# Mutations in a minibinder against ribosomal protein S18-alanine N-acetyltransferase

The target is ribosomal protein S18-alanine N-acetyltransferase from a Clostridiaceae bacterium.

Target sequence: MIQKVQIRPATTRDLVSIVEIYLEVFEKKVGGVSIARDFQEAEAESPYALLYFVAEADFNVLGYISACQLTGVMDFYELGVRPEARKRGIGRLLMNKIINEACSRQIDLLMLEVAVTNSPAISLYEDFGFRVYGRRKHYYQDTGEDALLMRLDLDLETCLV

Starting minibinder: RKRLSYAAQQEMINIVDTFFIFLQDFRKRVKDGEGGEDDNKKELRELKEKYTNKIDEFDRQNQ

This is the structural model for those sequences.
């Protein structure tokens, strides 16, 4: 299995794969409308920069990451990797891409929410230097789970090659 | 960069939302043990292909 994983901007041709991965990973009742609306807003002039990147190998979308930028803050939305493609470093590649994108846009701060039970994602985010700054009770309405609020402060040392 | 009309924007949103609804229903039926494995694999493949084609046609019409 010698497949080179490429990270690239998502296009509308990726929407079927992104929706499939979203349902595989998050098992949420809603999502299709917001994903499609995000792509419409990314093509229009908007005060928000909506960012979707996909991880692709051999013409197969294996994962995606999404974020929204407003001014100097980037809100990380979702990181999803297909169950069969896990443990190949794809999550790290997607995270590297969004952090590099934030640096190139001169973003000062990345923020995210993560379910308190999602230890693999929390561990990944801590490895990149994200730190907990809060907790929101019953944030996820479908599960009743709390969210950890995490942030990464970007500076010149963080963004230097 | 070409802007889509409001009607075209709503068409893309409807295509994706309809796919999401059908895929969500399909996944629930499989989780509940409905259908045979080969029939389920075929249904999933056909569903994904149908909506990939709809998006591709939309993109061609709105270049």
């Amino acid at each position: 299995m010698i497949q080179k994983v490429q990270i690239r901007p998502a296009t509308t041709r990726d929407l079927v794969s992104i929706v499939e991965i979203y349902l595989e990973v998050f098992e949420k009742k809603v999502g299709g409308v917001s994903i499609a609306r995000d792509f419409q807003e990314a093509e229009a002039e908007s005060p928000y920069a909506l960012l979707y990147f996909v991880a692709e190998a051999d013409f197969n979308v294996l994962g995606y990451i999404s974020a929204c930028q407003l001014t100097g803050v980037m809100d990380f939305y979702e990181l999803g990797v297909r169950p069969e493609a896990r443990k190949r470093g794809i999550g790290r590649l997607l995270m590297n891409k969004i952090i590099n994108e934030a640096c190139s846009r001169q973003i000062d701060l990345l923020m995210l929410e993560v379910a308190v039970t999602n230890s693999p994602a929390i561990s990944l985010y801590e490895d990149f230097g994200f730190r907990v700054y809060g907790r929101r009770k019953h944030y996820y309405q479908d599960t009743g789970e709390d969210a950890l609020l995490m942030r990464l402060d970007l500076d010149l040392e963080t963004c230097l090659v | 960069r070409k802007r889509l009309s409001y009607a075209a924007q709503q068409e893309m949103i409807n295509i994706v939302d309809t796919f999401f609804i059908f895929l969500q229903d399909f996944r629930k039926r499989v989780k509940d043990g409905e259908g045979g494995e080969d029939d389920n694999k075929k249904e999933l493949r056909e569903l994904k292909e149908k909506y990939t084609n709809k998006i591709d046609e939309f993109d061609r019409q709105n270049q």

All structures and effects on binding described here are computed, and none has been checked by experiment.

1. L23E/T52M makes predicted binding much weaker than that of the starting baseline, and yields no reliable complex. Binder Leu23, in helix 1, normally rests against target Glu20 and Leu23, while Thr52 in helix 2 only grazes target Val16. A carboxylate probably suits neither the acidic nor the nonpolar neighbor of position 23.

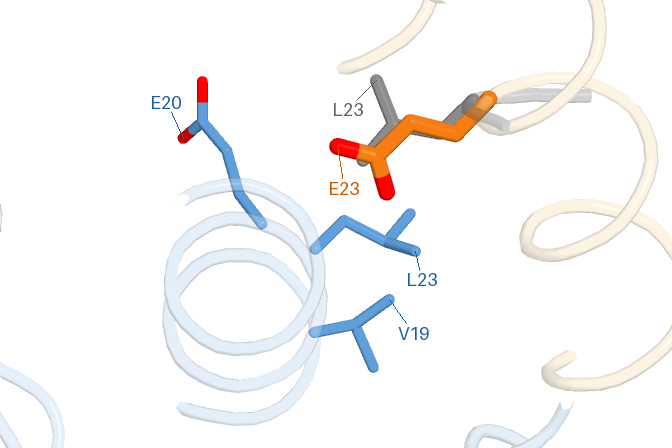
L23E placed on the baseline's pose near target Val19, Glu20 and Leu23, with the old side chain gray, the new one orange and target residues blue. Only one of the repeated predictions is pictured each time, with dashes for its possible hydrogen bonds; only those that persist from model to model count as bonds in the text.

2. With R1S/F20A/R27M/K48G, predicted affinity decreases sharply, and the binder's placement is uncertain. The mutations remove binder Phe20's ring from target Val19, Tyr22, Leu23 and the Lys29–Gly32 stretch, and Lys48's salt bridge to target Glu20. Glycine may also destabilize helix 2, but these effects cannot be separated.

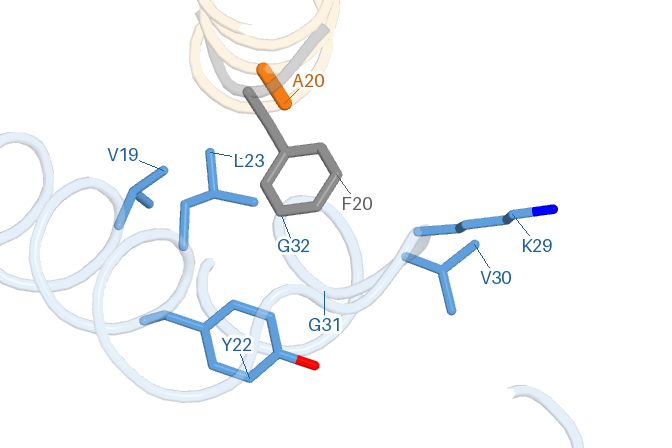
F20A placed on the baseline's pose beside target Val19, Tyr22, Leu23 and Lys29–Gly32.

3. R3K/I13T/R27K/D59E weakens predicted binding. Binder Ile13 packs against target Gln40, which the smaller threonine hardly reaches, and Lys27 gives up arginine's packing on target Leu23 and Glu24. Binder Glu59 keeps the hydrogen bond to target Thr12, so reduced packing along helix 1 is the likelier cost.

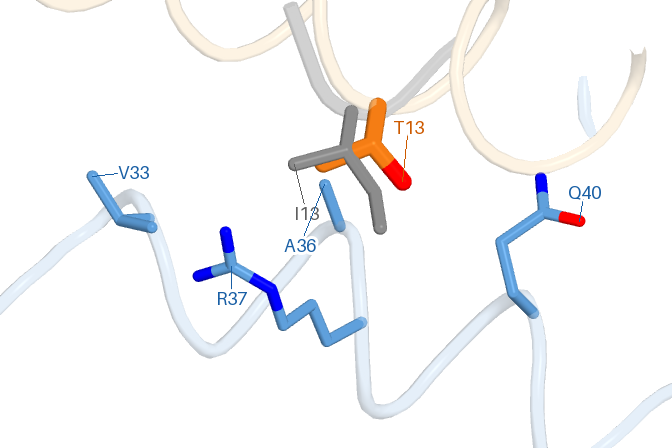
I13T with target Ala36, Arg37 and Gln40.

4. Predicted affinity decreases with F19W/R27Q. Binder Trp19 retains phenylalanine's contacts with target Val16 and Val19 and adds a hydrogen bond to the Val16 backbone. Binder Gln27 still meets target Leu23 but loses Glu24. That loss, or the indole's bulk, may outweigh the new bond.

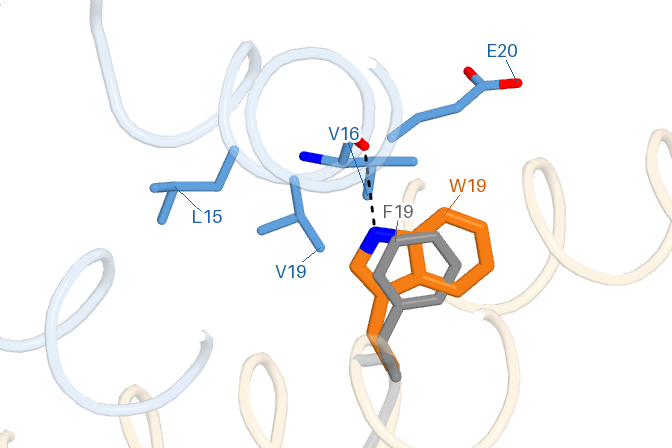
F19W with target Leu15, Val16, Val19 and Glu20.

5. Q24F/I55N gives far weaker predicted binding and no dependable model of the complex. Phenylalanine cannot reproduce the hydrogen bond from binder Gln24 to the backbone of target Lys28. Asparagine puts a polar amide where binder Ile55 packs against target Thr12. Either could be costly.

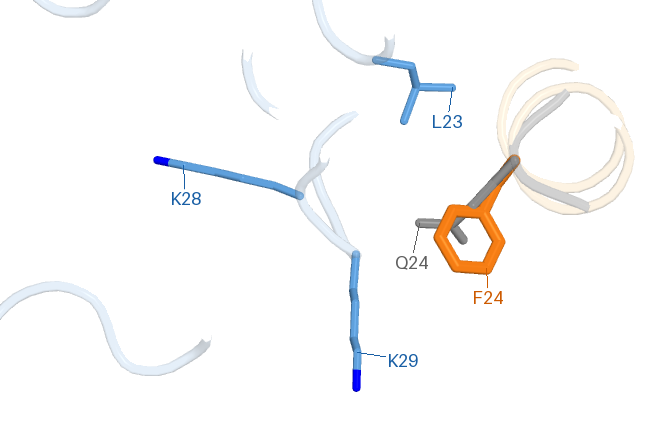
Q24F placed on the baseline's pose near target Leu23, Lys28 and Lys29.

6. For L4Q/L23K, predicted affinity decreases steeply, again without a settled binding position. Binder Leu4, in the N-terminal loop, only brushes target Gln40, making position 23 the stronger suspect. Lysine complements target Glu20 in charge yet fares as poorly as glutamate, suggesting that leucine's nonpolar fit matters more.

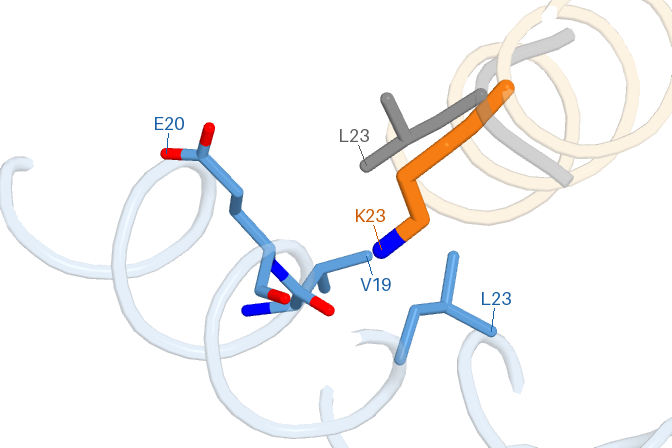
L23K placed on the baseline's pose near target Val19, Glu20 and Leu23.

7. M12L/F20A/D32N/L44K strengthens predicted binding and becomes the baseline. Binder Leu12 packs on target Leu15, whereas methionine touched Thr12. Binder Lys44 forms a salt bridge with target Glu20, which leucine scarcely reached, and Asn32 stays clear of the target. Binder Ala20 abandons nearly all of phenylalanine's contacts, so that ring is dispensable here and need not explain step 2. The salt bridge is a plausible source of the gain, though it is not tested alone.

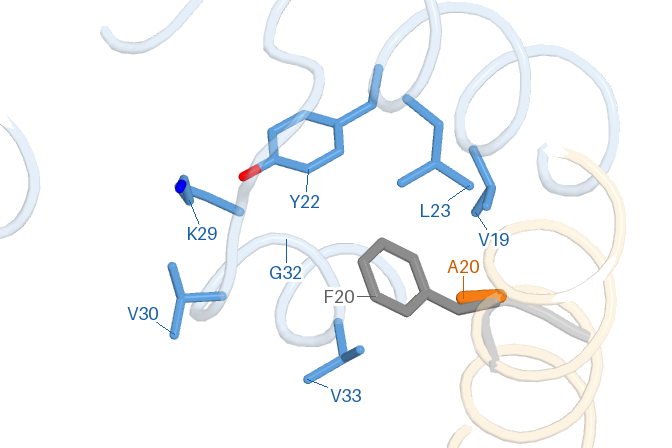
F20A with target Val19, Tyr22, Leu23, Lys29 and Val30.

8. Predicted binding is much weaker with L4F/V16Q, for which no convincing complex emerges. Binder Val16 sits against target Leu15 and Ala36, a nonpolar patch that probably accommodates a longer, polar glutamine poorly. The mutation at the peripheral position 4 may also contribute.

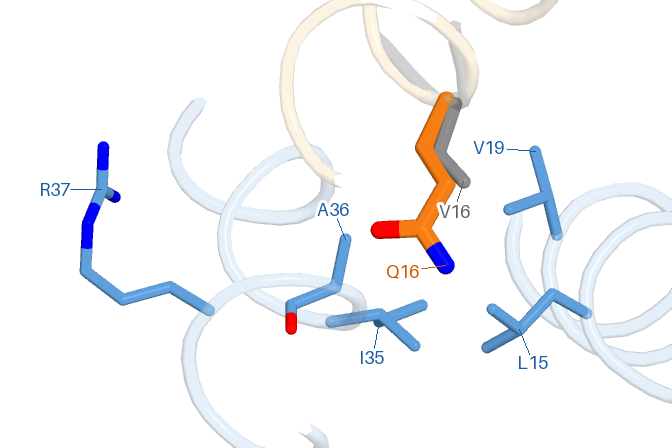
V16Q placed on the baseline's pose near target Leu15, Val19 and Ala36.

9. Q9N/K31W decreases predicted affinity. Binder Asn9 packs on target Gln40 as glutamine does, but Trp31 loses lysine's salt bridge to target Glu27 and finds no lasting contact in return. The missing charge pair is the clearest difference.

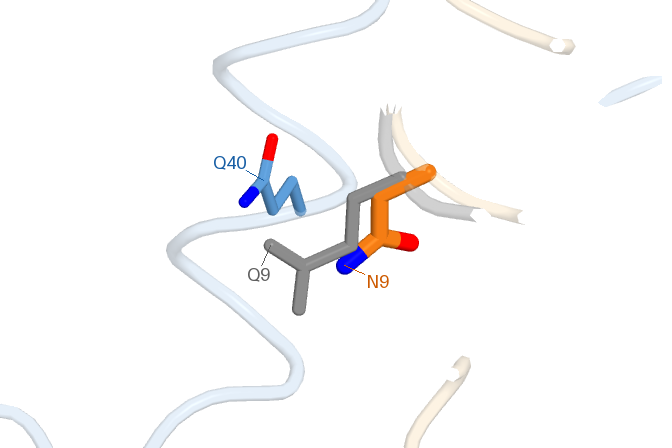
Q9N beside target Gln40.

10. L23E/K44S produces a large decrease in predicted affinity. Binder Glu23 still touches target Leu23 but brings its negative charge close to target Glu20. Binder Ser44 cannot keep the salt bridge to that residue, and Lys48 stops packing against it. Repulsion and lost charge pairing probably compound each other.

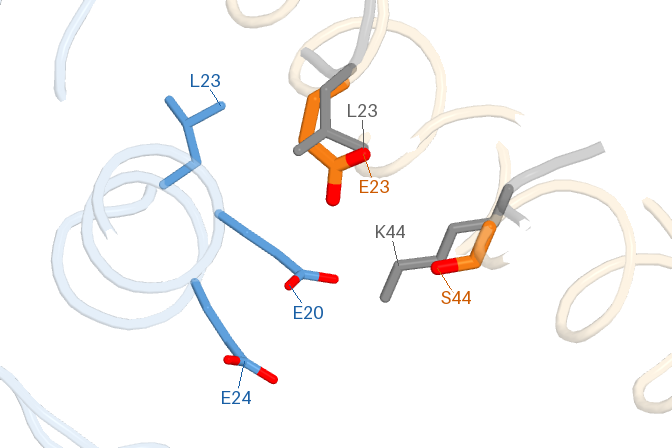
L23E/K44S with target Glu20, Leu23 and Glu24.

11. With R27M/D59L, predicted affinity increases, and both mutations are carried into the baseline. Binder Met27 preserves arginine's packing on target Leu23 and Glu24. Binder Leu59 trades a hydrogen bond to target Thr12 for packing on Thr12 and Arg13. Binder Leu12 also reaches target Thr12, and Asp17 exchanges contact with target Val33 for a hydrogen bond to Ser34. Fuller nonpolar coverage around Thr12 may explain the gain.

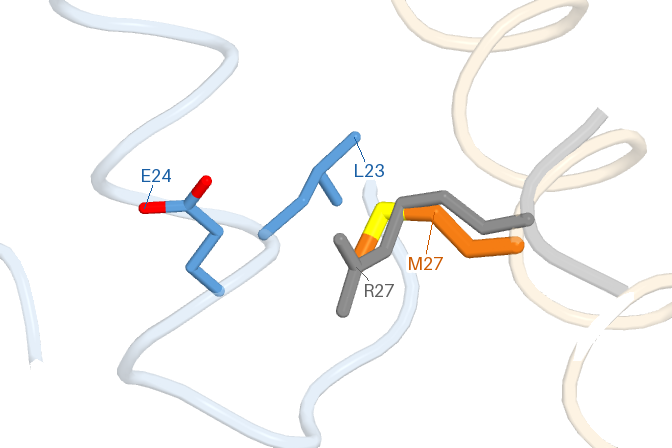
R27M with target Leu23 and Glu24.

12. R3Y/Q10W leaves predicted binding essentially unchanged, and the baseline stands. Tyrosine removes the salt bridge between binder Arg3, in the terminal loop, and target Glu45. Binder Trp10, like glutamine, only skims target Arg37. Neither position appears to contribute much.

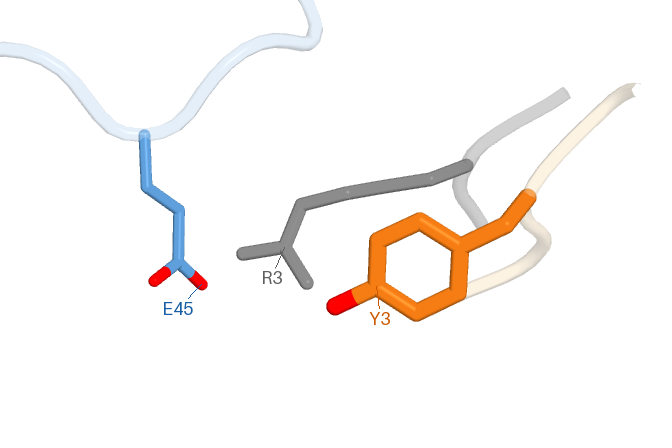
R3Y near target Glu45.

13. Predicted binding becomes far weaker with L23M/I55A. Binder Met23 keeps contact with target Leu23 but not Glu20, and Ala55 no longer reaches target Thr12. Binder Asp17 also loses its bond to target Ser34, and gains elsewhere do not compensate. Both replacements are nonpolar, so shape and size seem to matter too.

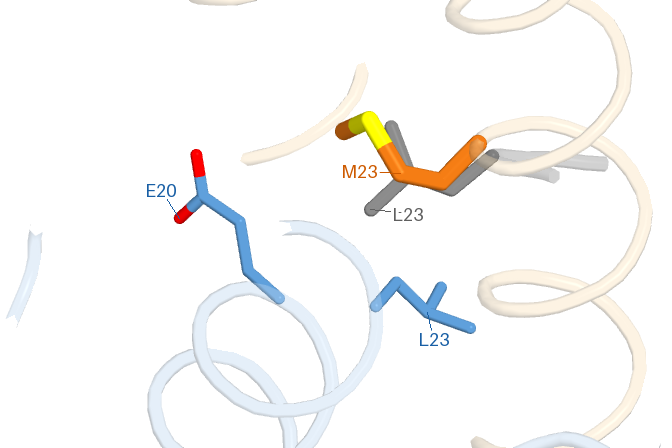
L23M with target Glu20 and Leu23.

14. M27L/N32D/K41E/K44L decreases predicted affinity. Binder Leu44 forfeits lysine's salt bridges to target Glu20 and Glu24, and Leu27 lacks methionine's contact with Glu24. Binder positions 32 and 41 remain off the interface. Poorer engagement of the two target glutamates is the likely explanation.

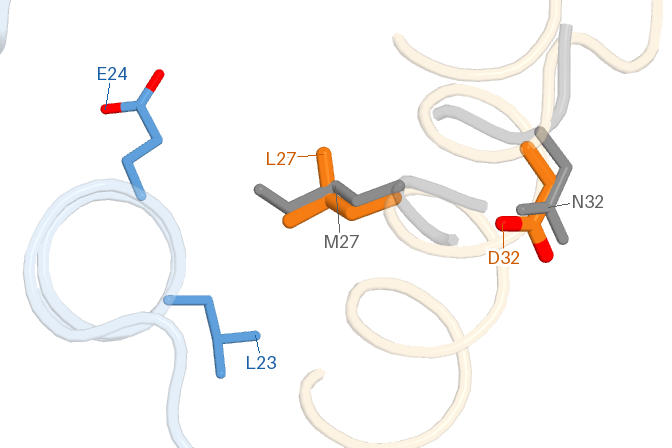
M27L/N32D with target Leu23 and Glu24.

15. I13M/V16T/D17E/T52A results in weaker predicted binding. Binder Met13 loosens isoleucine's packing on target Ala36 and Arg37, and Glu17 loses aspartate's hydrogen bond to target Ser34. Binder Thr16 keeps valine's contacts but sets a hydroxyl against nonpolar target Leu15 and Ala36, while position 52 remains marginal. Several small penalties may add up.

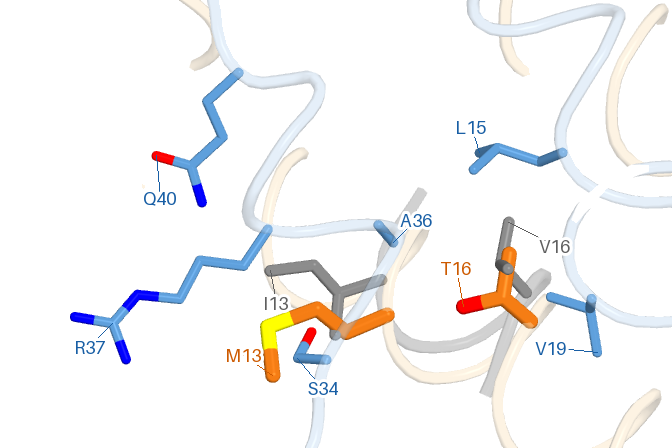
I13M/V16T with target Leu15, Ser34, Ala36 and Arg37.

16. Predicted affinity decreases with F19Y/A20V/Q24R/K48H. Binder Tyr19 and His48 hydrogen-bond to target Glu20, Arg24 bonds to the backbone of target Lys29, and Val20 packs on target Leu23. However, the salt bridges from binder positions 44 and 48 to Glu20 disappear, and Lys44 lies close to the like-charged target Arg82. Hydrogen bonds seem a poor exchange for those charge pairs.

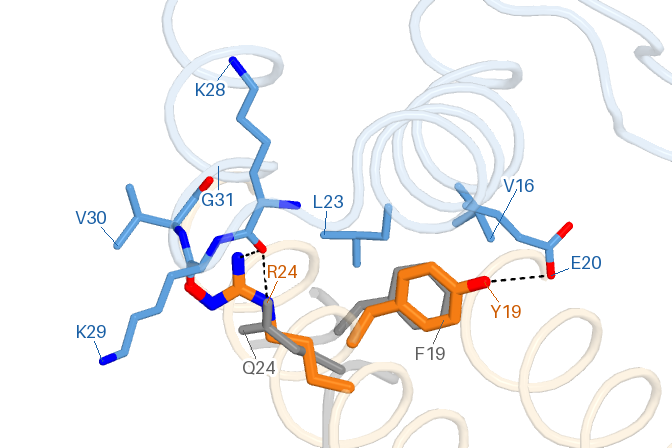
Q24R/F19Y with target Val16, Glu20, Leu23 and Lys29.

17. L12R/L23W/K44R/I55L makes predicted binding much weaker. Binder Arg12 adds hydrogen bonds to target Thr12 and the Phe39 backbone, Leu55 extends its packing from target Thr12 to Val16, and Trp23 retains leucine's partners. Binder Arg44, however, loses the bridge to target Glu24 and approaches target Arg82, while Met27 leaves target Leu23. Crowding by tryptophan is possible, but the contacts do not fully explain so large a decrease.

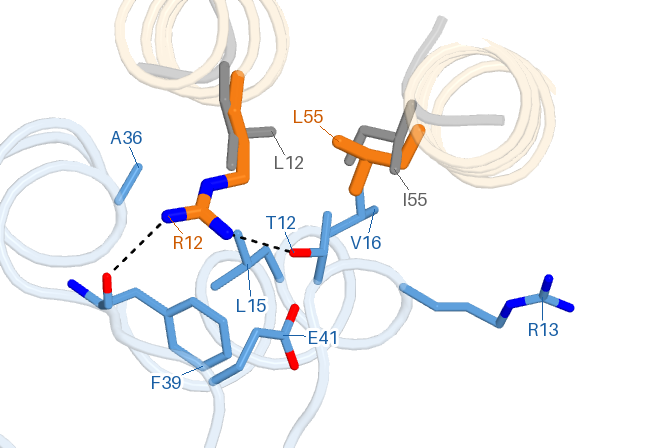
L12R/I55L with target Thr12, Leu15, Val16 and Phe39.

The best design is the baseline from step 11, carrying M12L/F20A/R27M/D32N/L44K/D59L. Its interface is modeled with confidence, and its predicted binding is much stronger than that of the starting design.

Final minibinder: RKRLSYAAQQELINIVDTFAIFLQDFMKRVKNGEGGEDDNKKEKRELKEKYTNKIDEFLRQNQ

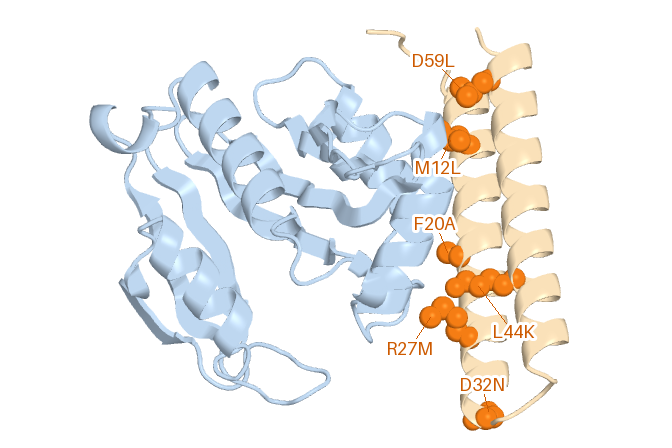
The final complex, with the target pale blue, the binder pale orange and side chains that differ from the start as orange spheres.

The predictions favor a binder that covers the target's helical face from Thr12 to Glu24 with well-fitted nonpolar side chains. Binder Leu12, Ile55 and Leu59 gather around target Thr12, Ile13 and Val16 meet target Ala36, and Phe19 covers target Val16 and Val19. Binder Leu23 and Met27 lie against target Leu23, while position 20 can be as small as alanine. Every variant replacing binder Leu23 or Ile55 is predicted to bind much more weakly, although each carries other mutations.

Around this core, the models favor lysines at binder positions 44 and 48 for target Glu20, with Lys44 also reaching Glu24. They retain binder Asp56 opposite target Arg13 and Asp17 beside target Ser34. They argue against charge or extra bulk at binder position 23, polar groups at 16, shorter side chains at 55, and new hydrogen bonds gained at the expense of existing packing or the salt bridges to target Glu20.